# A nanobody against archaeal ribosomal protein eL33

The target was eL33, an archaeal protein of the large ribosomal subunit.

Target sequence: MEGIIKNYRRGRHTQNVRQAIIKVPNVKTKAQAFGLVGKKVRYTTSSGKIISGKIVDAHGDTGAVRAIFEKGLPGQAIGAKVEISE

Starting nanobody (VHH): QVQLVESGGGLVQSGDSLRLSCTASGRLSDFLLVGWYRQAPGKRRELVADIDDDGDTNYADSVKGRFTISRDNTKDTVYLQMNSLKPEDTAVYYCNAVSRKDIEQYWGKGTQVTVSS

Computed backbone of the complex, before any changes:
């Protein structure tokens, strides 16, 4: 399944932005968001490199999730798709 | 296997302070993110505060200005200083860590904090 990186957790001002807020289509409640905790996320850079992470928590009450990535995300990751898998 | 051991919980009065400690069995530098969640009876577990490996902190709105998270890598320990405690802060507090290697979450067993009015 796919999600969209909507925002960084602390905004773009931090030096190493590893945490992102992800909106997942058809996930609309906090309870549904908790069902995604532990799932893997993969962001593919424009050069084809993969930055991996995992969903660690729900974010807000409308189905968004928070993920942490093993490396900082580039600024162009906002608005980009991520792959979500087991 | 990673173990997280919490200490410092207890029964206090409204307005008091407590300091929670979480000591990792391995190196604290093995974690991307370490922090505290809490769970009150009948409620979902919620994030209280966390600190990443660069020292950047995040706090729940309900604790901003009252709680401070910090880390001491020489003791492999993360601290939560809780000031101006309110009855609403009553919960079991869990240490949480996210490993650098595989981005797995680890949890402590929890420590009870009870704030009487």

Residues are numbered sequentially along each chain, not by an antibody scheme. All structures and outcomes here were computed rather than measured, so read every binding effect as a prediction.

The site combined an arginine-rich patch (target Arg9, Arg10, Arg18 and Arg66) with strands carrying Lys54, Val56 and Ile68. At the start, the binder's acidic CDR2 faced the patch, its CDR1 leucines rested on Ile68, and its CDR3 lay along target residues 53 to 56. Binder framework residues Tyr37 and Arg44 also made contact. Each round was compared with the parent sequence, the best design up to that point.

## CDR1, CDR2 and the arginine patch

Here's what F31L did to the binder in round 1: it raised predicted affinity. Neither Phe31 nor Leu31 in CDR1 touched the target steadily, so the effect was probably indirect. The pose shifted, bringing binder Leu32 against target Glu70 and Leu33 against Val56. Binder Tyr37 traded hydrogen bonds to target Asp57 and Arg66 for one to the Val56 backbone, and binder Asp50 left target Arg9. F31L entered the parent sequence.

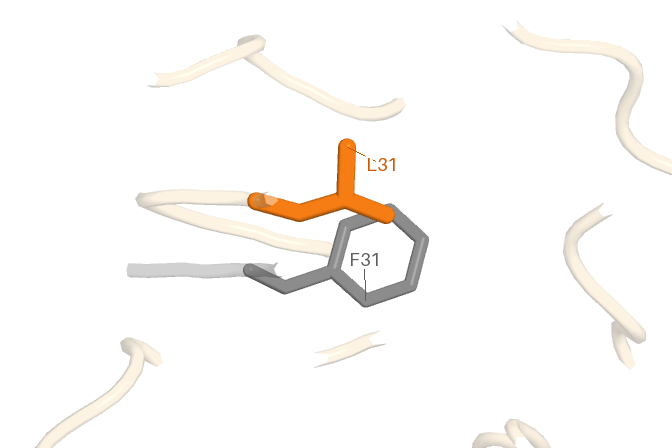
F31L, with the old side chain gray and the new one orange; target residues, blue in the close-ups, are too distant to appear here. These views use one predicted model apiece and draw its polar contacts as dashes; the text counts only contacts that most of the models share.

In round 2, D50F+D56E+R100K severely compromised predicted affinity, and no reliable pose emerged. In CDR2, Asp50 had formed a salt bridge with target Arg66, and Asp56 a hydrogen bond with target Asn16. Phenylalanine cannot pair with a charge, making D50F a plausible but unproven cause. In CDR3, lysine retained the positive charge that Arg100 had held near target Arg18.

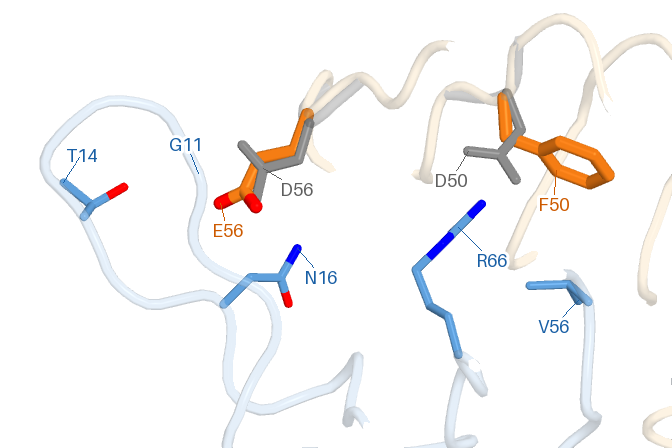
D56E and D50F laid onto the earlier pose, near target Asn16, Val56 and Arg66.

Round 3 tested L33Y. Predicted verdict: a large loss. Tyr33 in CDR1 lay against target Val56 and Ile68 just as leucine had, but binder Asp52 and Asp56 lost their hydrogen bonds to target Asn16. The bulkier ring may have disturbed the neighboring polar contacts of this parent sequence.

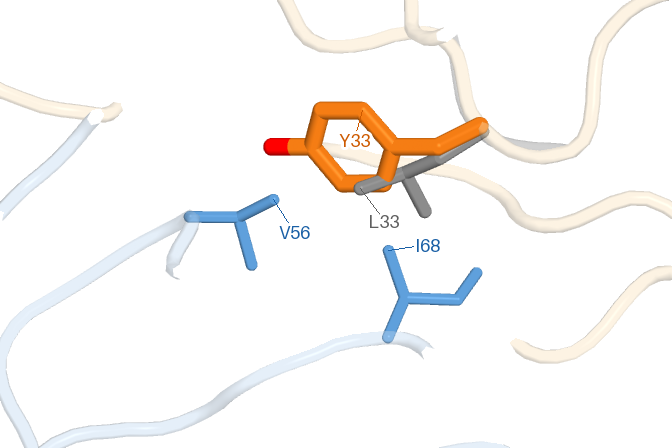
L33Y beside target Val56 and Ile68.

Here's what D50R+D52L+N58F did in round 4: it sharply lowered predicted affinity and left the pose uncertain. Binder Asp50 had paired with target Arg66, Asp52 had hydrogen-bonded to Asn16 and Gln19, and Asn58 to Arg9. The mutations removed all these polar groups from CDR2 and put a positive charge where it would probably repel Arg66. Their separate costs were unresolved.

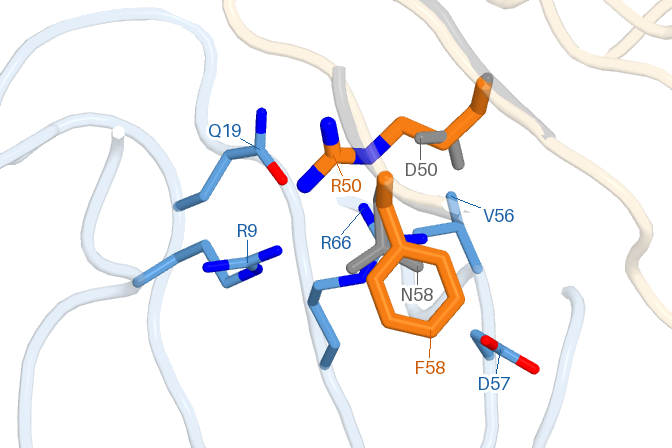
N58F and D50R laid onto the earlier pose, near target Arg9, Gln19 and Arg66.

In round 5, the D52L mutation alone greatly compromised predicted affinity, again without a dependable pose. Leucine is close to aspartate in size but has no side-chain hydrogen-bonding group. This parent sequence apparently relied on the bonds from Asp52 to target Asn16 and Gln19.

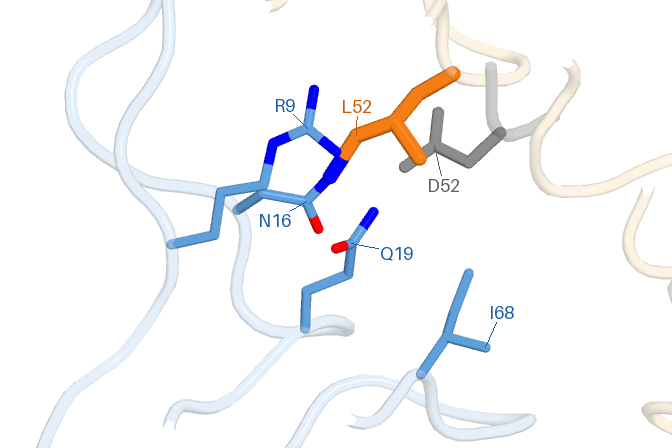
D52L with target Arg9, Asn16, Gln19 and Ile68.

Round 6 tried L32S+L33A+N58D. Predicted verdict: a heavy loss, with no settled pose. Binder Leu32 had covered target Ile68 and Glu70, and Leu33 had covered Val56 and Ile68. Serine and alanine were probably too short to bury that surface, although the simultaneous change at Asn58, the partner of target Arg9, could also have mattered. The parent sequence still carried only F31L.

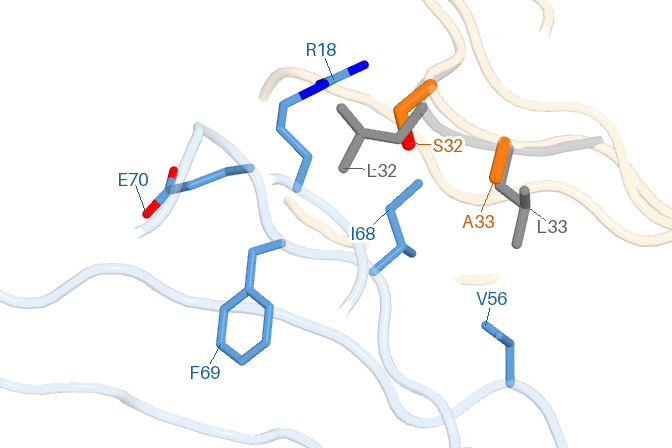
L32S and L33A laid onto the earlier pose, near target Val56, Ile68 and Glu70.

## CDR3 and the strand around target Lys54

Here's what I103L+E104D+Q105M did in round 7: it raised predicted affinity. Binder Leu103 kept the backbone hydrogen bond to target Lys54 and the contact with Ser52, while giving up Gly53 and Glu70. Asp104 still paired with Lys54 but no longer with Lys40, and binder Val98 left target Ile68.

Where Gln105 had rested only on Lys54, Met105 also reached target Val37 and Val56. A flexible, nonpolar side chain suits those valines and may explain the gain, though it was not tested alone. All three mutations joined the parent sequence.

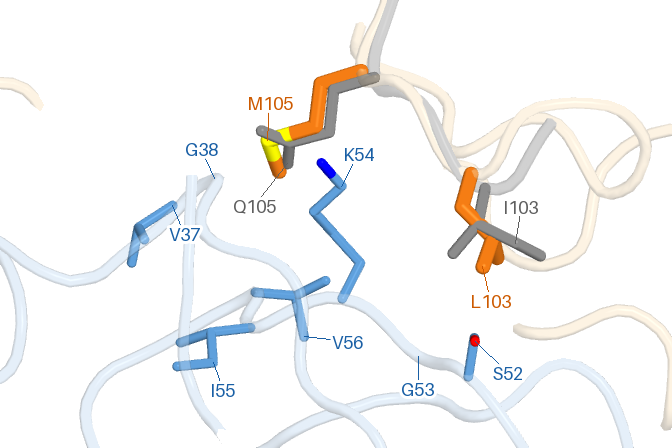
I103L and Q105M with target Val37, Ser52, Lys54 and Val56.

In round 8, N58L+R100Y+D102T badly compromised predicted affinity, and the model found no convincing pose. Binder Asn58 had hydrogen-bonded to target Arg9 and Gln19, which leucine cannot do. In CDR3, Asp102 had no steady contact, and replacing Arg100 should have eased repulsion from target Arg18. That made N58L the likeliest cause, but only by inference.

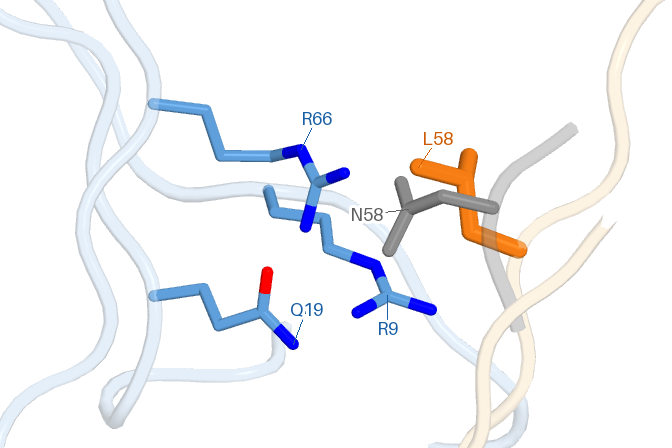
N58L with target Arg9, Gln19 and Arg66.

Round 9 tested L32F+D50Q+L103P. Predicted verdict: a large loss, with the pose unresolved. Phenylalanine added bulk where binder Leu32 had met target Glu70, and glutamine removed the charge that paired with target Arg66. Proline lacks a backbone NH and restricts the chain, so it may have disrupted the backbone bond from binder position 103 to target Lys54.

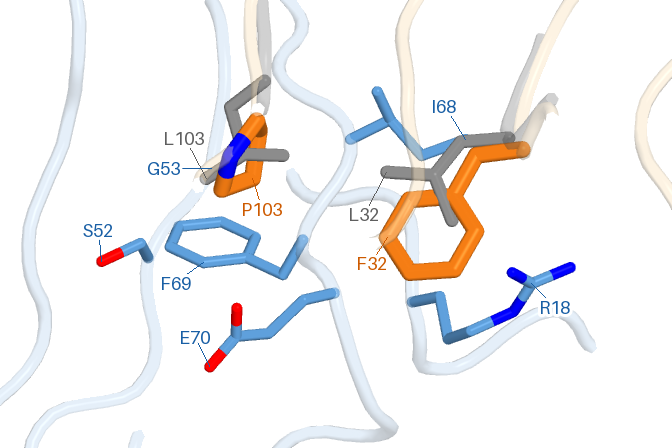
L103P and L32F with target Ser52, Gly53, Ile68 and Glu70.

Here's what V98I did in round 10: it left predicted affinity about the same. In CDR3, isoleucine leaned on target Lys54 as valine had. Binder Thr57 and Asn58 lost some contact with target Arg9, and Met105 left Val37, with little net effect. The parent sequence kept Val98.

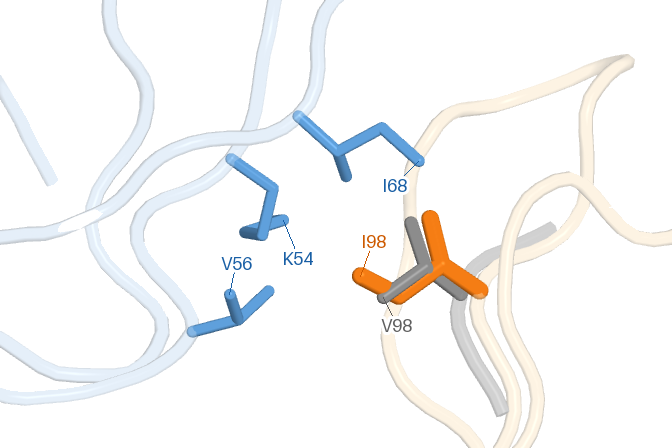
V98I with target Lys54, Val56 and Ile68.

In round 11, D54N+T57S+L103W strongly compromised predicted affinity. Binder Asn54 replaced a salt bridge to target Arg18 with a backbone hydrogen bond to Arg12, while Ser57 only grazed Arg9, to which Thr57 had made a backbone bond. Trp103 kept the contacts of leucine and spread onto target Gly53, Lys54, Phe69 and Glu70. Either that extra contact was unhelpful or the CDR2 changes outweighed it.

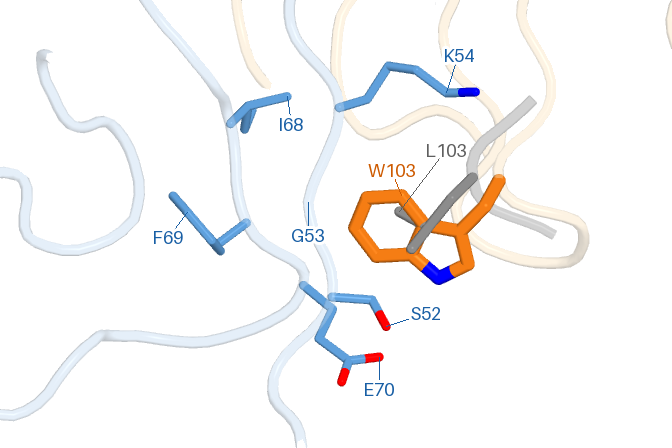
L103W with target Ser52, Lys54, Phe69 and Glu70.

## The polar side chains of CDR2

Round 12 tried D53E. Predicted verdict: neutral. Binder Glu53 preserved the salt bridge to target Arg18 and also lay against it. Arginine is long and flexible, so charge probably mattered more here than exact reach. The parent sequence kept Asp53.

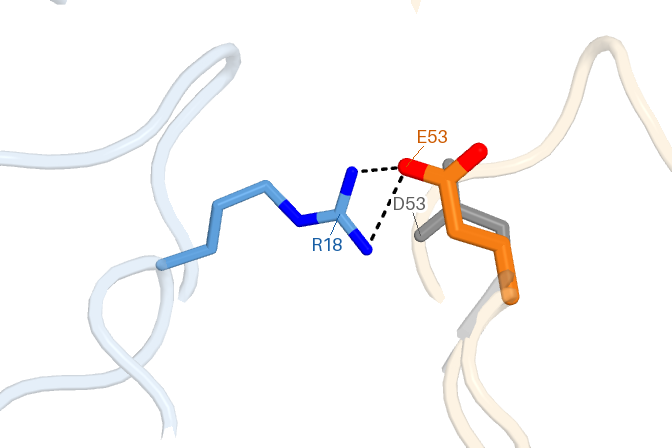
D53E beside target Arg18.

Here's what D56T+T57F+L103F did in round 13: it lowered predicted affinity by a wide margin. Binder Thr56 lost the hydrogen bond from Asp56 to target Asn16 and merely brushed Arg10 and Gln19. Phe57 retained the backbone bond to target Arg9, and Phe103 added contact with target Gly53 and Glu70. Losing an acid beside a basic patch was a plausible cause, but neither new ring could be ruled out.

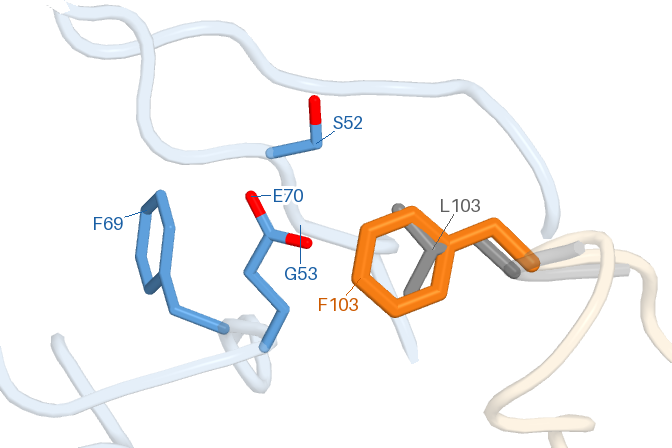
L103F with target Ser52, Gly53, Phe69 and Glu70.

## The loops around target Val56 and Ile68

In round 14, L33Y+D52L+V98I boosted predicted affinity. Binder Tyr33 still covered target Val56 and Ile68, and Ile98 still met Lys54. Leu52 exchanged hydrogen bonds to target Asn16 and Gln19 for packing against Gln19 and Ile68. Binder Asp56 gained a hydrogen bond to Gln19, and Arg44 reached target Ala31. Binder Thr57 and Asn58 lost some contact with target Arg9, while Arg100 no longer sat near the like-charged Arg18.

Individually, L33Y and D52L had each been very damaging in the predictions, and V98I neutral. Perhaps Tyr33 disturbed bonds that Asp52 needed, whereas Leu52 could instead join it in a nonpolar cluster over Ile68. The parent sequence had also acquired the round 7 mutations since L33Y and D52L were tested, so CDR3 may have contributed. All three mutations were carried forward.

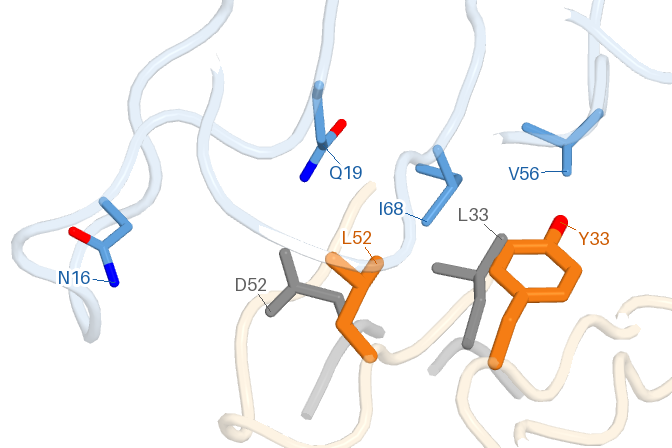
L33Y and D52L with target Asn16, Gln19, Val56 and Ile68.

Round 15 tested Y33L+D104A+M105Q. Predicted verdict: a steep loss, with no trustworthy pose. Binder Tyr33 had covered target Val56 and Ile68, Met105 had met Val37 and Gly38, and Asp104 by now hardly reached Lys54. The reversion recreated the Leu33 and Leu52 pairing of round 5, so the result fitted the idea that Leu52 needed Tyr33. The CDR3 mutations prevented a firm conclusion.

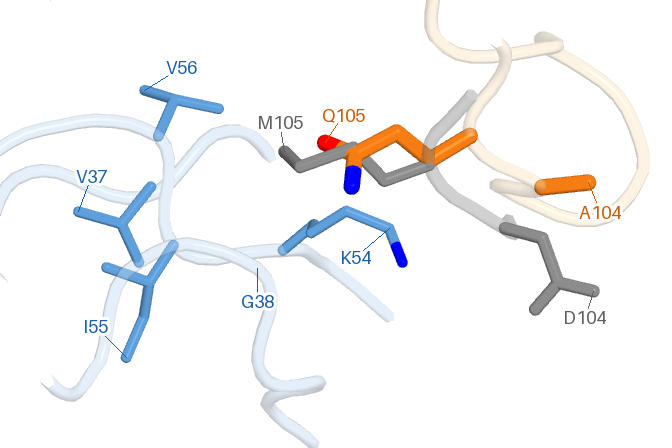
M105Q and D104A with target Val37, Gly38, Lys54 and Val56.

Here's what L52F+T57R+L103I did in round 16: it lowered predicted affinity. Binder Phe52 added contact with target Arg18, Ile103 spread onto Gly53, Lys54 and Glu70, and position 57 remained without a steady partner. Binder Tyr37 gained a bond to target Arg66 but lost Phe34 and the Val56 backbone, and Tyr33 left Val56 too. Despite new contacts from binder Arg44 to target Phe34 and from Asn58 to Arg9, this rearrangement seemed a poorer fit.

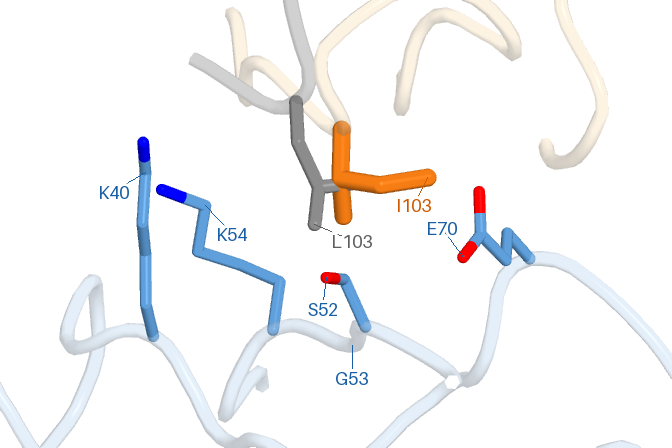
L103I with target Ser52, Gly53, Lys54 and Glu70.

## The whole interface

The best design came from round 14 and carried F31L+L33Y+D52L+V98I+I103L+E104D+Q105M. It had a confidently modeled interface and was predicted to bind far better than the starting nanobody.

Final sequence: QVQLVESGGGLVQSGDSLRLSCTASGRLSDLLYVGWYRQAPGKRRELVADILDDGDTNYADSVKGRFTISRDNTKDTVYLQMNSLKPEDTAVYYCNAISRKDLDMYWGKGTQVTVSS

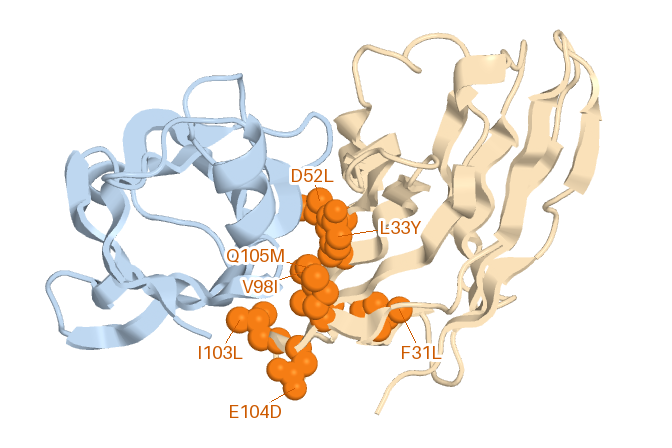
The final complex, with the target pale blue, the binder pale orange and the side chains that differ from the start as orange spheres.

The predictions favored nonpolar cover over target Val56 and Ile68, supplied by binder Tyr33 and Leu52 together, with Leu32 alongside at Glu70. Along the target's Lys54 strand, they favored valine or isoleucine at binder position 98, Leu103 with its backbone hydrogen bond, and Met105 reaching target Val37. Framework Tyr37 added a bond to the Val56 backbone.

At the basic patch, the favored designs kept acidic and polar side chains: binder Asp50 for target Arg66, aspartate or glutamate at 53 for Arg18, Asp56 for Gln19 and the Arg12 backbone, and Asn58 for Arg9 and Gln19.

The predictions argued against introducing Tyr33 or Leu52 alone. They also disfavored removing the charge at 50, replacing Asn58, shrinking the CDR1 leucines, or placing proline or an aromatic ring at 103, although each of these was tested only alongside other mutations.